# Reading an antibody interface on arsenate reductase

Our target was an arsenate reductase from Pseudomonadota, an enzyme that reduces arsenate to arsenite. The site lay across a helical surface and its neighbouring loops and strands.

The target sequence: MYILYGIKNCDSVKKARSWLDKHALAYQFHDFRVDGLDRELVQTFMIKGDWEVLLNKRSTSWRQLDDTQKTDLNAEKAAALLLANPTLVKRPVLDAGENFFIGFNAETYQTLL

The starting antibody Fv: VH: QVQLVESGGGVVQPGRSLRLSCAASGFTFSDYSMHWVRQAPGKGLEWVALIVYIAGWQYYADSVKGRFTISRDNSKNTVYLQVNTLRAEDTALYYCARSPKQEPGKFRGYLAYWGQGTLVTVSS VL: QSVLTQPPSVSAAPGQMVTISCSGSSSILRLYYVSWYQHLPGTAPKLLIYDNNKRPSGIPDRFSGSKSGTSVTLGITGLQTGDEADYYCGTNEERPIRLVFGGGTKLTVL

Backbone model:
């Protein structure tokens, strides 16, 4: 059972769900607004994923951070930012166990087949 | 050559504490997560604890949670296991082991490199 | 009690073949790769198989691993007396992140 994380009405999340459904891949959906984003989940994302990719620098939340929050980034600082600002997480995140995907890309998702 | 050497085992009474050490060499220590695994006499392998390379985040088996603390000192290439409030069932050979280097997008949880172990005996 | 179950023992003559099974919950075994370890008395455990079926350098091809759905096995062909050891399957769980080992299988080479 895969876990797809994101926000229900996000366009990229809808694309990922459609792709998984089309290929009959079973998954559970985890909505950050309903099911939450806690410290253990952020740490899991940081351990399994690339934190530089996970941190959505194109979001409104990123642009609203002050300059001291954006300088000298490392994994620990990024984890603190993500925990405090869940909308900074690039969506969707697909946890397929040994494989972990940040953002929807049909080409990279192809490795699941 | 990757090398892991455990030390600090011994005979101790129940309720006492011990600090195990694992000295690492032959690789860039700070890039790797490190594990402790133990084997009690006549029993199988039991995973004990993990300290990840990111920010030193720590994870424990339920059997030791609250009593054991894993830590690392990257300047000394050493991982530690502080074993507190020891019980008879903690008697075991304690191994240090190294995870594979984590690659983004692929989680890998096998142990290719192991030390020889250090023996902890808890007896009255 | 281990969450991964293995037969307690297996035996065969030199030159023959054995298989060792590893079973556990479908939710873990469908998601995570399985590894296998050989543990000879007086030595450190040795990785035999990773990523279900891959051999590290130096492991002969008479050792093989397979995982099909939740069916997990280690195969050893051309048995030698030096193969007499304990064998463990292992895998990962997440949240919390941890390793889990099977209870072990003692191989006797008669």
């Amino acid at each position: 059972m895969y876990i797809l994380y994101g926000i229900k009405n996000c366009d990229s999340v809808k694309k990922a769900r459609s792709w998984l459904d089309k290929h009959a891949l079973a998954y559970q959906f985890h909505d950050f607004r309903v099911d939450g984003l806690d410290r253990e989940l952020v740490q899991t994302f940081m351990i399994k994923g690339d934190w530089e990719v996970l941190l959505n620098k194109r979001s409104t939340s990123w642009r609203q951070l002050d300059d001291t929050q954006k300088t000298d980034l490392n994994a620990e600082k990024a984890a603190a930012l993500l925990l405090a600002n869940p909308t900074l997480v690039k969506r969707p995140v697909l946890d397929a166990g040994e494989n972990f995907f940040i953002g929807f890309n049909a080409e990279t998702y192809q490795t699941l087949l | 050559q990757v090398q892991l050497v455990e030390s600090g085992g011994g005979v101790v009474q129940p309720g006492r504490s011990l600090r195990l050490s694992c000295a690492a060499s032959g690789f860039t220590f700070s890039d790797y997560s490190m594990h402790w695994v133990r084997q009690a006499p006549g029993k199988g392998l039991e995973w004990v604890a993990l300290i990840v390379y990111i920010a030193g985040w720590q994870y424990y088996a339920d059997s030791v949670k609250g009593r054991f603390t894993i830590s690392r000192d990257n300047s000394k290439n050493t991982v530690y296991l502080q074993v507190n409030t020891l019980r008879a069932e903690d008697t075991a050979l304690y191994y240090c082991a190294r995870s594979p280097k984590q690659e983004p997008g692929k989680f890998r949880g096998y142990l290719a490199y192991w030390g020889q172990g250090t023996l902890v005996t808890v007896s009255s | 009690q281990s969450v991964l179950t293995q037969p307690p023992s297996v035996s065969a003559a030199p030159g023959q073949m054995v298989t060792i099974s590893c079973s556990g919950s479908s939710s873990i075994l469908r998601l995570y790769y399985v590894s296998w370890y050989q543990h000879l008395p007086g030595t450190a455990p040795k990785l035999l198989i990773y990523d279900n079926n891959k051999r590290p350098s130096g492991i002969p091809d008479r050792f093989s691993g397979s995982k099909s759905g939740t069916s997990v096995t280690l195969g050893i062909t051309g048995l030698q007396t030096g193969d007499e050891a304990d064998y463990y399957c292992g895998t990962n769980e997440e949240r919390p992140i941890r390793l889990v080992f099977g209870g072990g299988t003692k191989l006797t080479v008669l």

Every structure and every change in binding that I describe was computed, and none was measured. Antibody residues carry H: or L: for the heavy or light chain, numbered sequentially along each, and residues without a prefix are the target's. Each trial was built on, and compared with, the best design so far, which I call the baseline.

## The loop edge and the helical face

Trial 1 paired H:R108K with L:L31S. H:Arg108 had no lasting contact with the target, while L:Leu31 rested against Tyr2 and Gly97 and shared a backbone hydrogen bond with Glu98. This variant was a stronger predicted binder than the starting design, and both replacements were carried forward.

Neither new residue held a steady contact. Nearby, however, H:Lys106 gained a salt bridge to Glu98, and L:Tyr33 a hydrogen bond to it. Perhaps the loops settled better around that acid, though I could not credit either replacement alone.

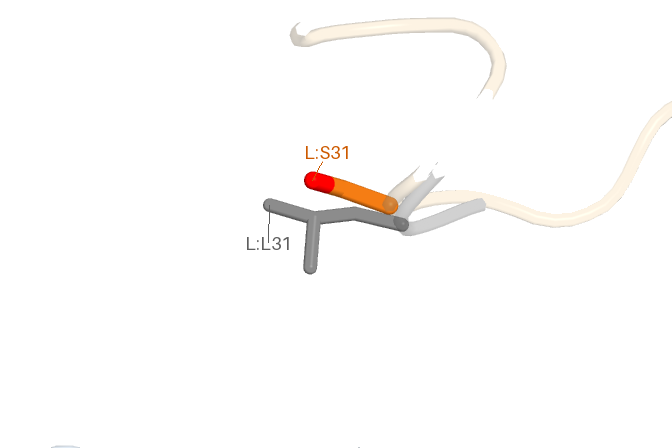
L:L31S, with the old binder laid onto the new pose, the old side chain gray and the new one orange; target residues, blue in the close-ups, were too distant to draw here. These views use one predicted model apiece and draw its polar contacts as dashes; some don't hold up in repeat predictions, and the text doesn't count them.

Trial 2 combined H:Y59E and L:I97F. Both original residues lay against Ile47, and H:Tyr59 also hydrogen-bonded to Gln43. The variant was predicted to bind far less avidly than the baseline.

L:Phe97 still reached Ile47, but H:Glu59 only grazed Gln43. The antibody shifted, and H:Lys106 lost its salt bridge. A carboxylate was probably poor cover for hydrophobic Ile47, although the bulkier phenylalanine may also have contributed.

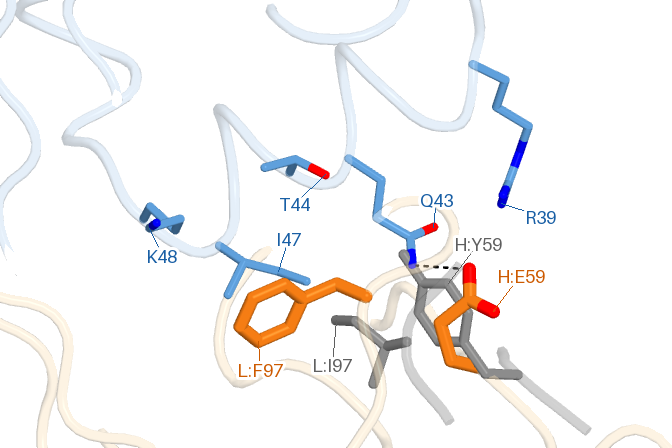
H:Y59E and L:I97F, with target residues Gln43, Thr44, Ile47 and Lys48.

Trial 3 brought H:A55K and L:R95V. H:Ala55 had touched Glu76, while L:Arg95 formed a salt bridge with Glu40 and leaned on Leu41. As I read the prediction, this was a large loss for binding.

Valine touched Leu41 and Thr44 but could not replace the salt bridge, and lysine hardly reached Glu76. The design seemed to have given up a charge pair without forming another.

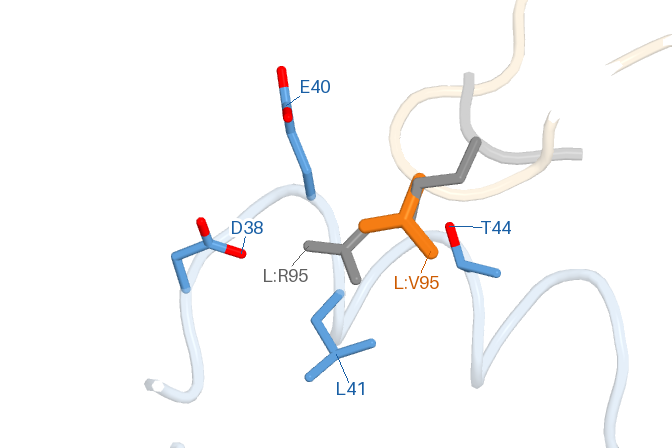
L:R95V beside target residues Asp38, Glu40, Leu41 and Thr44.

Trial 4 joined H:P104D with L:R95Y. The proline had only brushed Lys48, and the arginine, as before, engaged Glu40 and Leu41. As a result of these replacements, a great deal of predicted affinity was lost.

The tyrosine found several partners, including hydrogen bonds to Asp38 and the Leu41 backbone. But H:Asp104 sat against Asp50, the pose moved, and the salt bridges from L:Arg95 and H:Lys106 disappeared. I suspected that removing a positive charge and adding a negative one suited these acidic surroundings poorly.

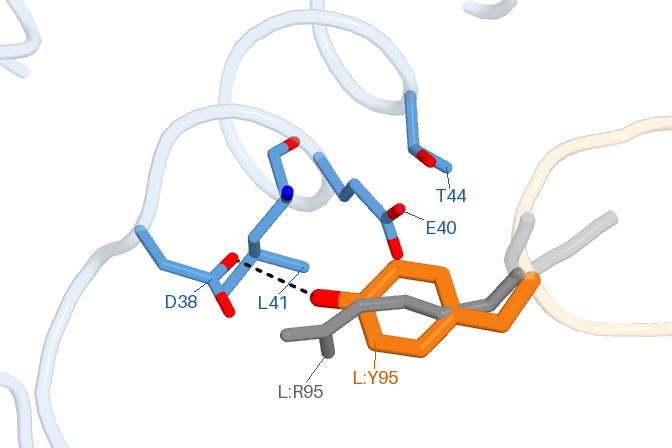
L:R95Y beside target residues Asp38, Glu40, Leu41 and Thr44.

Trial 5 changed two neighbours, through L:E94L and L:R95H. L:Glu94 had formed a salt bridge with Lys48 while lying near the like-charged Asp95, and L:Arg95 had paired with Glu40. Against the target, the modelled variant performed worse than the baseline.

Leucine made only glancing contacts, and histidine hydrogen-bonded to Tyr5 in a shifted pose. Losing the salt bridges plausibly outweighed any relief of repulsion from Asp95.

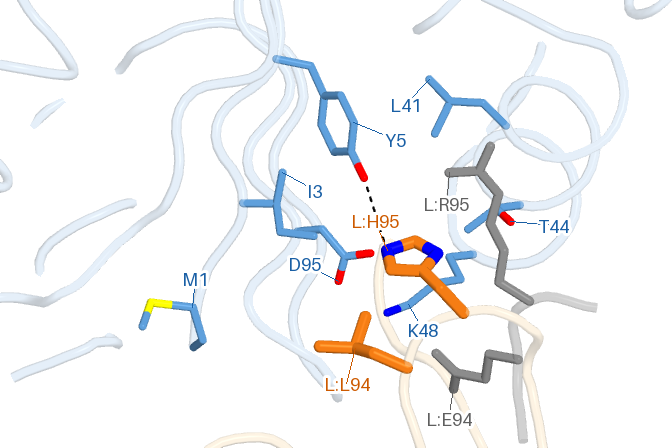
L:E94L and L:R95H, with target residues including Tyr5, Leu41, Lys48 and Asp95.

## The helical patch and the light chain's polar contacts

Trial 6 made a single replacement, H:W57F, where tryptophan had covered Gln43, Met46, Ile47 and Ala79. As a variant of the baseline, it was a stronger predicted binder, and it was kept.

Phenylalanine touched the same residues, so the contacts did not explain the gain. The smaller ring may simply have fitted this largely hydrophobic patch more comfortably.

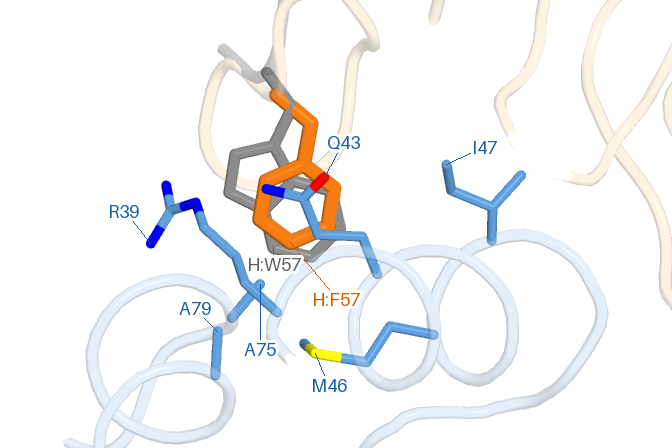
H:W57F among target residues Gln43, Met46, Ile47 and Ala79.

Trial 7 combined H:A55R with L:Y33M. The alanine now lay against Ala75 and Glu76, and the tyrosine hydrogen-bonded to Glu98. The variant was expected to bind far less avidly than the baseline.

No reliable pose emerged, so I had no new contacts to interpret. Arginine may have crowded the helix, and methionine lacked the tyrosine's hydroxyl, but either explanation was a guess.

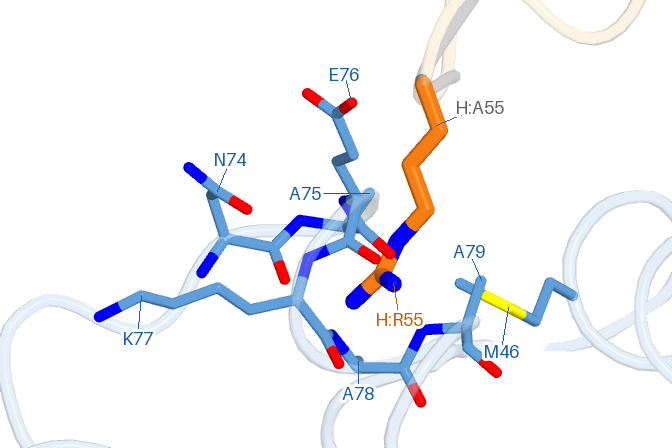
H:A55R, with the variant laid onto the earlier design's pose, near target residues Met46, Ala75, Glu76 and Ala79.

Trial 8 paired H:F57E with L:Y33R, replacing the ring over Met46 and Ile47 and the tyrosine bonded to Glu98. To my eye, the computed result was a heavy loss for binding.

Again the antibody could not be placed with confidence. Putting a charge on a hydrophobic patch was a likely cost, though I could not separate it from the loss of the tyrosine.

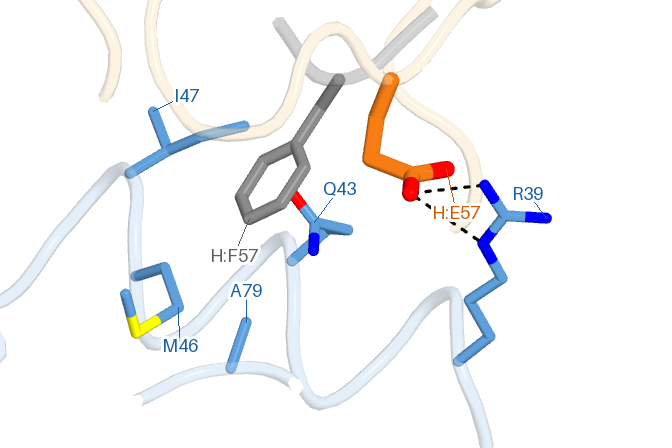
H:F57E with target residues Gln43, Met46, Ile47 and Ala79.

Trial 9 introduced H:A55L and L:Y33E, where alanine had met Ala75 and Glu76 and tyrosine had met Glu98. With this pair, predicted affinity toward the target was lost.

Leucine kept the alanine's partners, while L:Glu33 put a negative charge beside Glu98, and H:Phe107 slipped off Ile47. Exchanging a hydrogen bond for repulsion looked like the main difficulty.

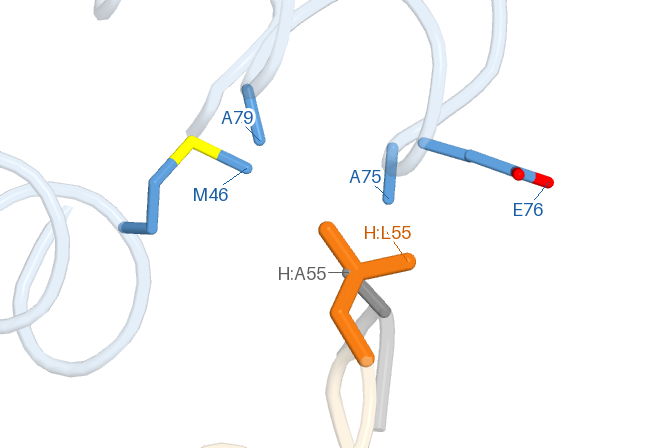
H:A55L beside target residues Met46, Ala75, Glu76 and Ala79.

Trial 10 combined H:A55L with L:E94D. The alanine had touched Ala75 and Glu76, and the glutamate had lain against Lys48 in a salt bridge, close to Asp95. Against the target, this variant performed better in the prediction, and it became the baseline with both replacements.

Leucine again met Ala75 and Glu76, and the shorter acid kept its salt bridge, still near Asp95. The pose shifted, bringing H:Gly105 into a backbone hydrogen bond with Phe100, H:Lys106 to Asn99, and H:Phe107 onto Lys48. That closer seating of CDR-H3 may have supplied the gain. Since trials 9 and 10 shared the leucine, their light chains accounted for the difference between them, but the leucine's own worth remained unknown.

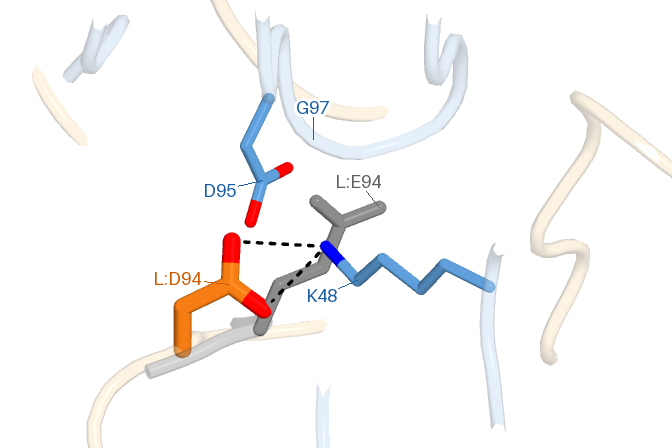
L:E94D, with the old binder laid onto the new pose, near target residues Lys48, Asp95 and Gly97.

## CDR-H3 and the surrounding light-chain loops

Trial 11 tested H:P104K alone, at a proline that now rested on Asp50. The variant was a weaker predicted binder than the baseline.

Lysine did form a salt bridge with Asp50. Elsewhere, though, H:Lys108 lost its packing against Glu98, and L:Arg30 lost its hold on Tyr2 and its hydrogen bond to the Ala26 backbone. Proline's restraint on the loop may have been worth more than an added charge pair.

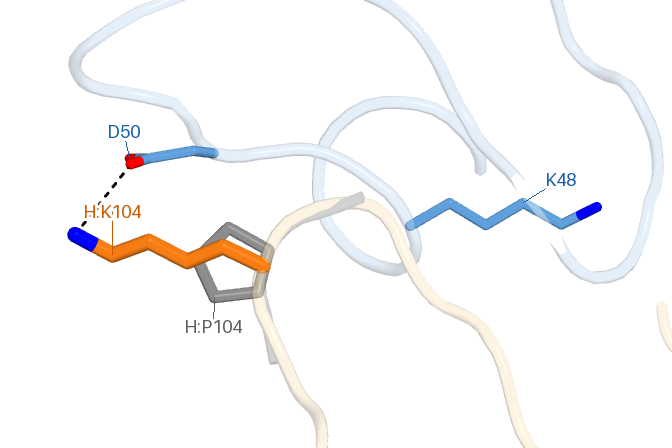
H:P104K beside target residues Lys48 and Asp50.

Trial 12 made the replacement L:L29I, at a leucine with no persistent target contact. The variant was predicted to bind less avidly than the baseline.

Isoleucine made no lasting contact either, and H:Lys108 no longer lay against Glu98. The contacts explained little here, although branching closer to the backbone could have altered the shape of CDR-L1.

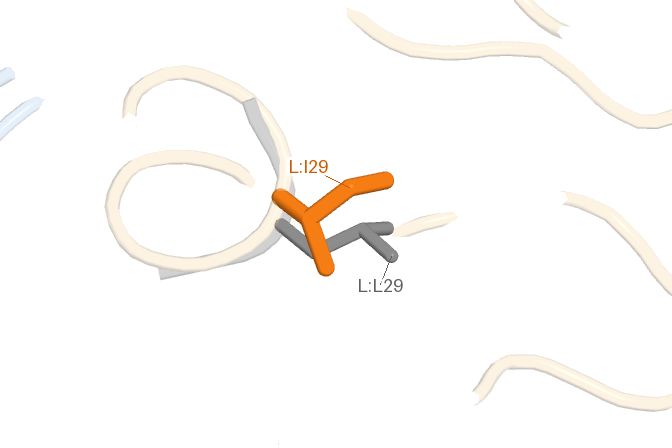
L:L29I, with no target residue near enough to be drawn.

Trial 13 coupled L:D51W with L:D94E. L:Asp51 had sat near the like-charged Glu98, and L:Asp94 had paired with Lys48. The way I saw it, the pair was a predicted loss for binding.

Tryptophan found no steady partner. Glutamate kept the Lys48 salt bridge, but the CDR-H3 hydrogen bonds to Phe100 and Asn99 vanished. Those bonds had arrived with aspartate in trial 10, which suggested that the shorter acid helped seat the loop, though neither trial isolated it.

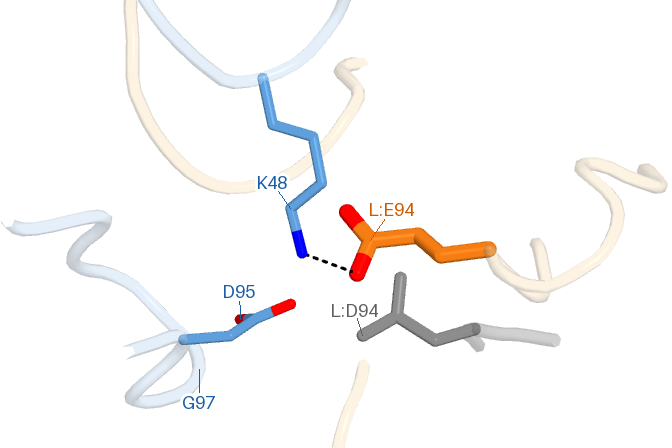
L:D94E beside target residues Lys48, Asp95 and Gly97.

Trial 14 combined H:K106A and H:F107L. The lysine had hydrogen-bonded to Asn99, while the phenylalanine lay over Ile47 and Lys48 and bonded to Glu98 backbone to backbone. As a result of these replacements, computed affinity fell.

Alanine touched Glu98 but offered Asn99 no hydrogen bond, and leucine only skimmed Ile47 and Lys48. The smaller side chains probably left the loop less well anchored between helix and loop edge.

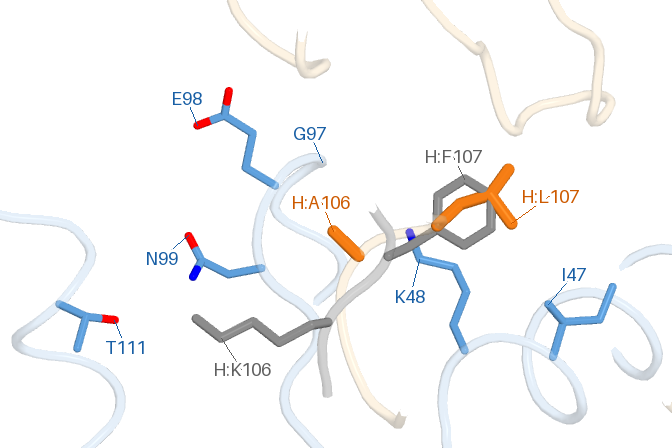
H:K106A and H:F107L, with target residues including Ile47, Lys48, Glu98 and Asn99.

Trial 15 made the replacement L:I97L, where isoleucine had touched Ile47. Against the target, the modelled variant performed on par with the baseline, and it was not carried forward.

Leucine touched Ile47 too, so this position appeared to accept either aliphatic shape.

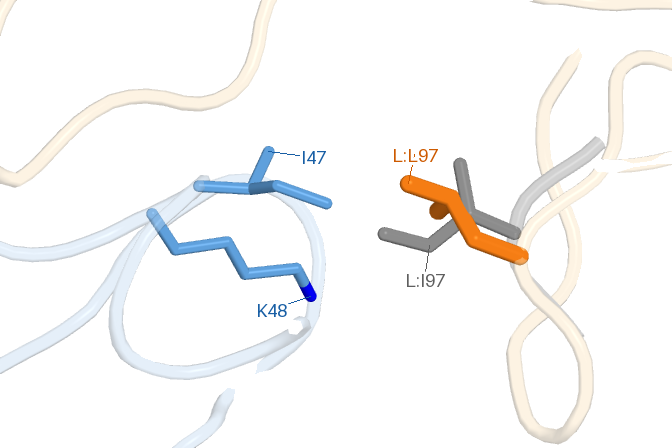
L:I97L beside target residues Ile47 and Lys48.

Trial 16 tested H:F107D, replacing the ring that covered Ile47 and Lys48. As a variant of the baseline, it was a much weaker predicted binder.

Aspartate kept the backbone bond to Glu98 and gained a salt bridge with Lys48. However, it gave up Ile47, and H:Lys108 lost its salt bridge with Glu98. Together with trial 14, this suggested that the position needed a broad hydrophobic face, which neither leucine nor a charge pair supplied.

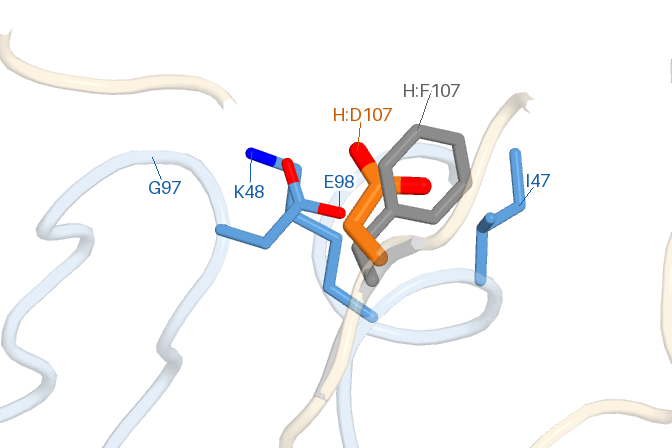
H:F107D among target residues Ile47, Lys48, Gly97 and Glu98.

Trial 17 paired H:P104Y with L:R30V. The proline had rested on Asp50, while the arginine lay along Tyr2 and Ala26 and hydrogen-bonded to the latter's backbone. The variant was expected to bind less avidly than the baseline.

Tyrosine spread across Lys48, Gly49 and Asp50, but valine held no steady contact, and H:Ile54 came away from Met46 and Ile47. Losing either the arginine's reach or the proline's rigidity could have been responsible.

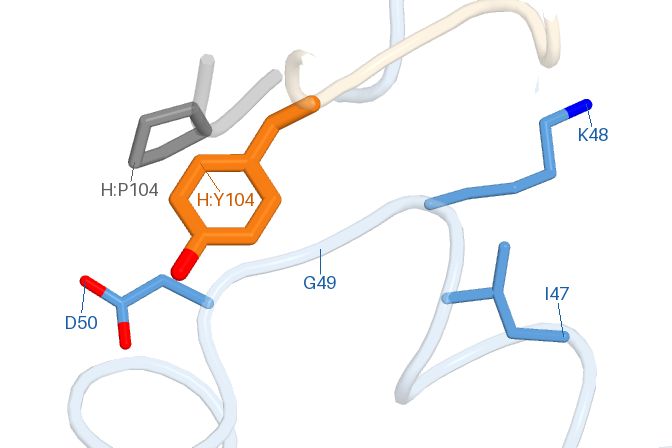
H:P104Y beside target residues Ile47, Lys48, Gly49 and Asp50.

## The interface as a whole

The best design was the one from trial 10, carrying H:A55L, H:W57F, H:R108K, L:L31S and L:E94D. It had a confidently modelled interface and was predicted to bind far better than the start.

Its sequence: VH: QVQLVESGGGVVQPGRSLRLSCAASGFTFSDYSMHWVRQAPGKGLEWVALIVYILGFQYYADSVKGRFTISRDNSKNTVYLQVNTLRAEDTALYYCARSPKQEPGKFKGYLAYWGQGTLVTVSS VL: QSVLTQPPSVSAAPGQMVTISCSGSSSILRSYYVSWYQHLPGTAPKLLIYDNNKRPSGIPDRFSGSKSGTSVTLGITGLQTGDEADYYCGTNEDRPIRLVFGGGTKLTVL

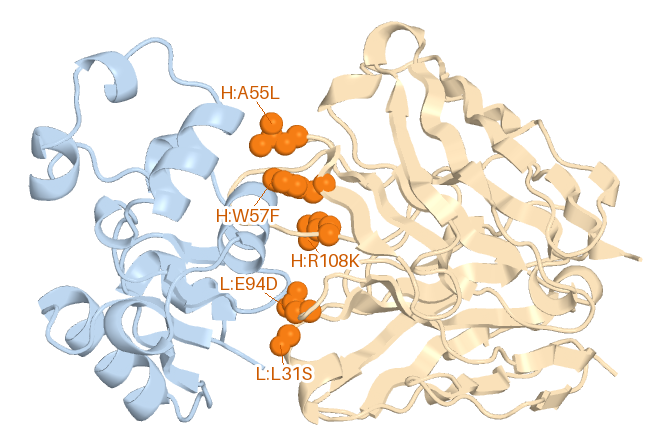
The whole final complex, with the target pale blue, the antibody pale orange and the side chains that differ from the start as orange spheres.

So what did this target want? The predictions favored hydrophobic cover around Met46 and Ile47, supplied by H:Val52, H:Ile54, H:Phe57, H:Tyr59, H:Phe107 and L:Ile97. Single replacements gave the firmest lessons: phenylalanine over tryptophan at H:57, phenylalanine over aspartate at H:107, and either isoleucine or leucine at L:97. Beside Ala75 and Glu76, H:55 accommodated alanine or leucine, whereas the long basic residues appeared only in pairs that fared much worse.

Around that patch, the predictions favored polar partners. Lys48 was met by an acid at L:94, probably best as aspartate. The stretch from Glu98 to Phe100 was held by backbone hydrogen bonds, the lysines at H:106 and H:108, and L:Tyr33. Keeping arginine at L:30 and L:95 was also favored, although that evidence came from paired replacements, and L:Arg95 ended up against Ile3 without its earlier salt bridge.

The predictions argued against acids on the hydrophobic patch or at L:33, and against disturbing likely loop-shaping residues such as H:Pro104 and L:Leu29. A new salt bridge did not make up for losing that proline or the aromatic ring at H:107.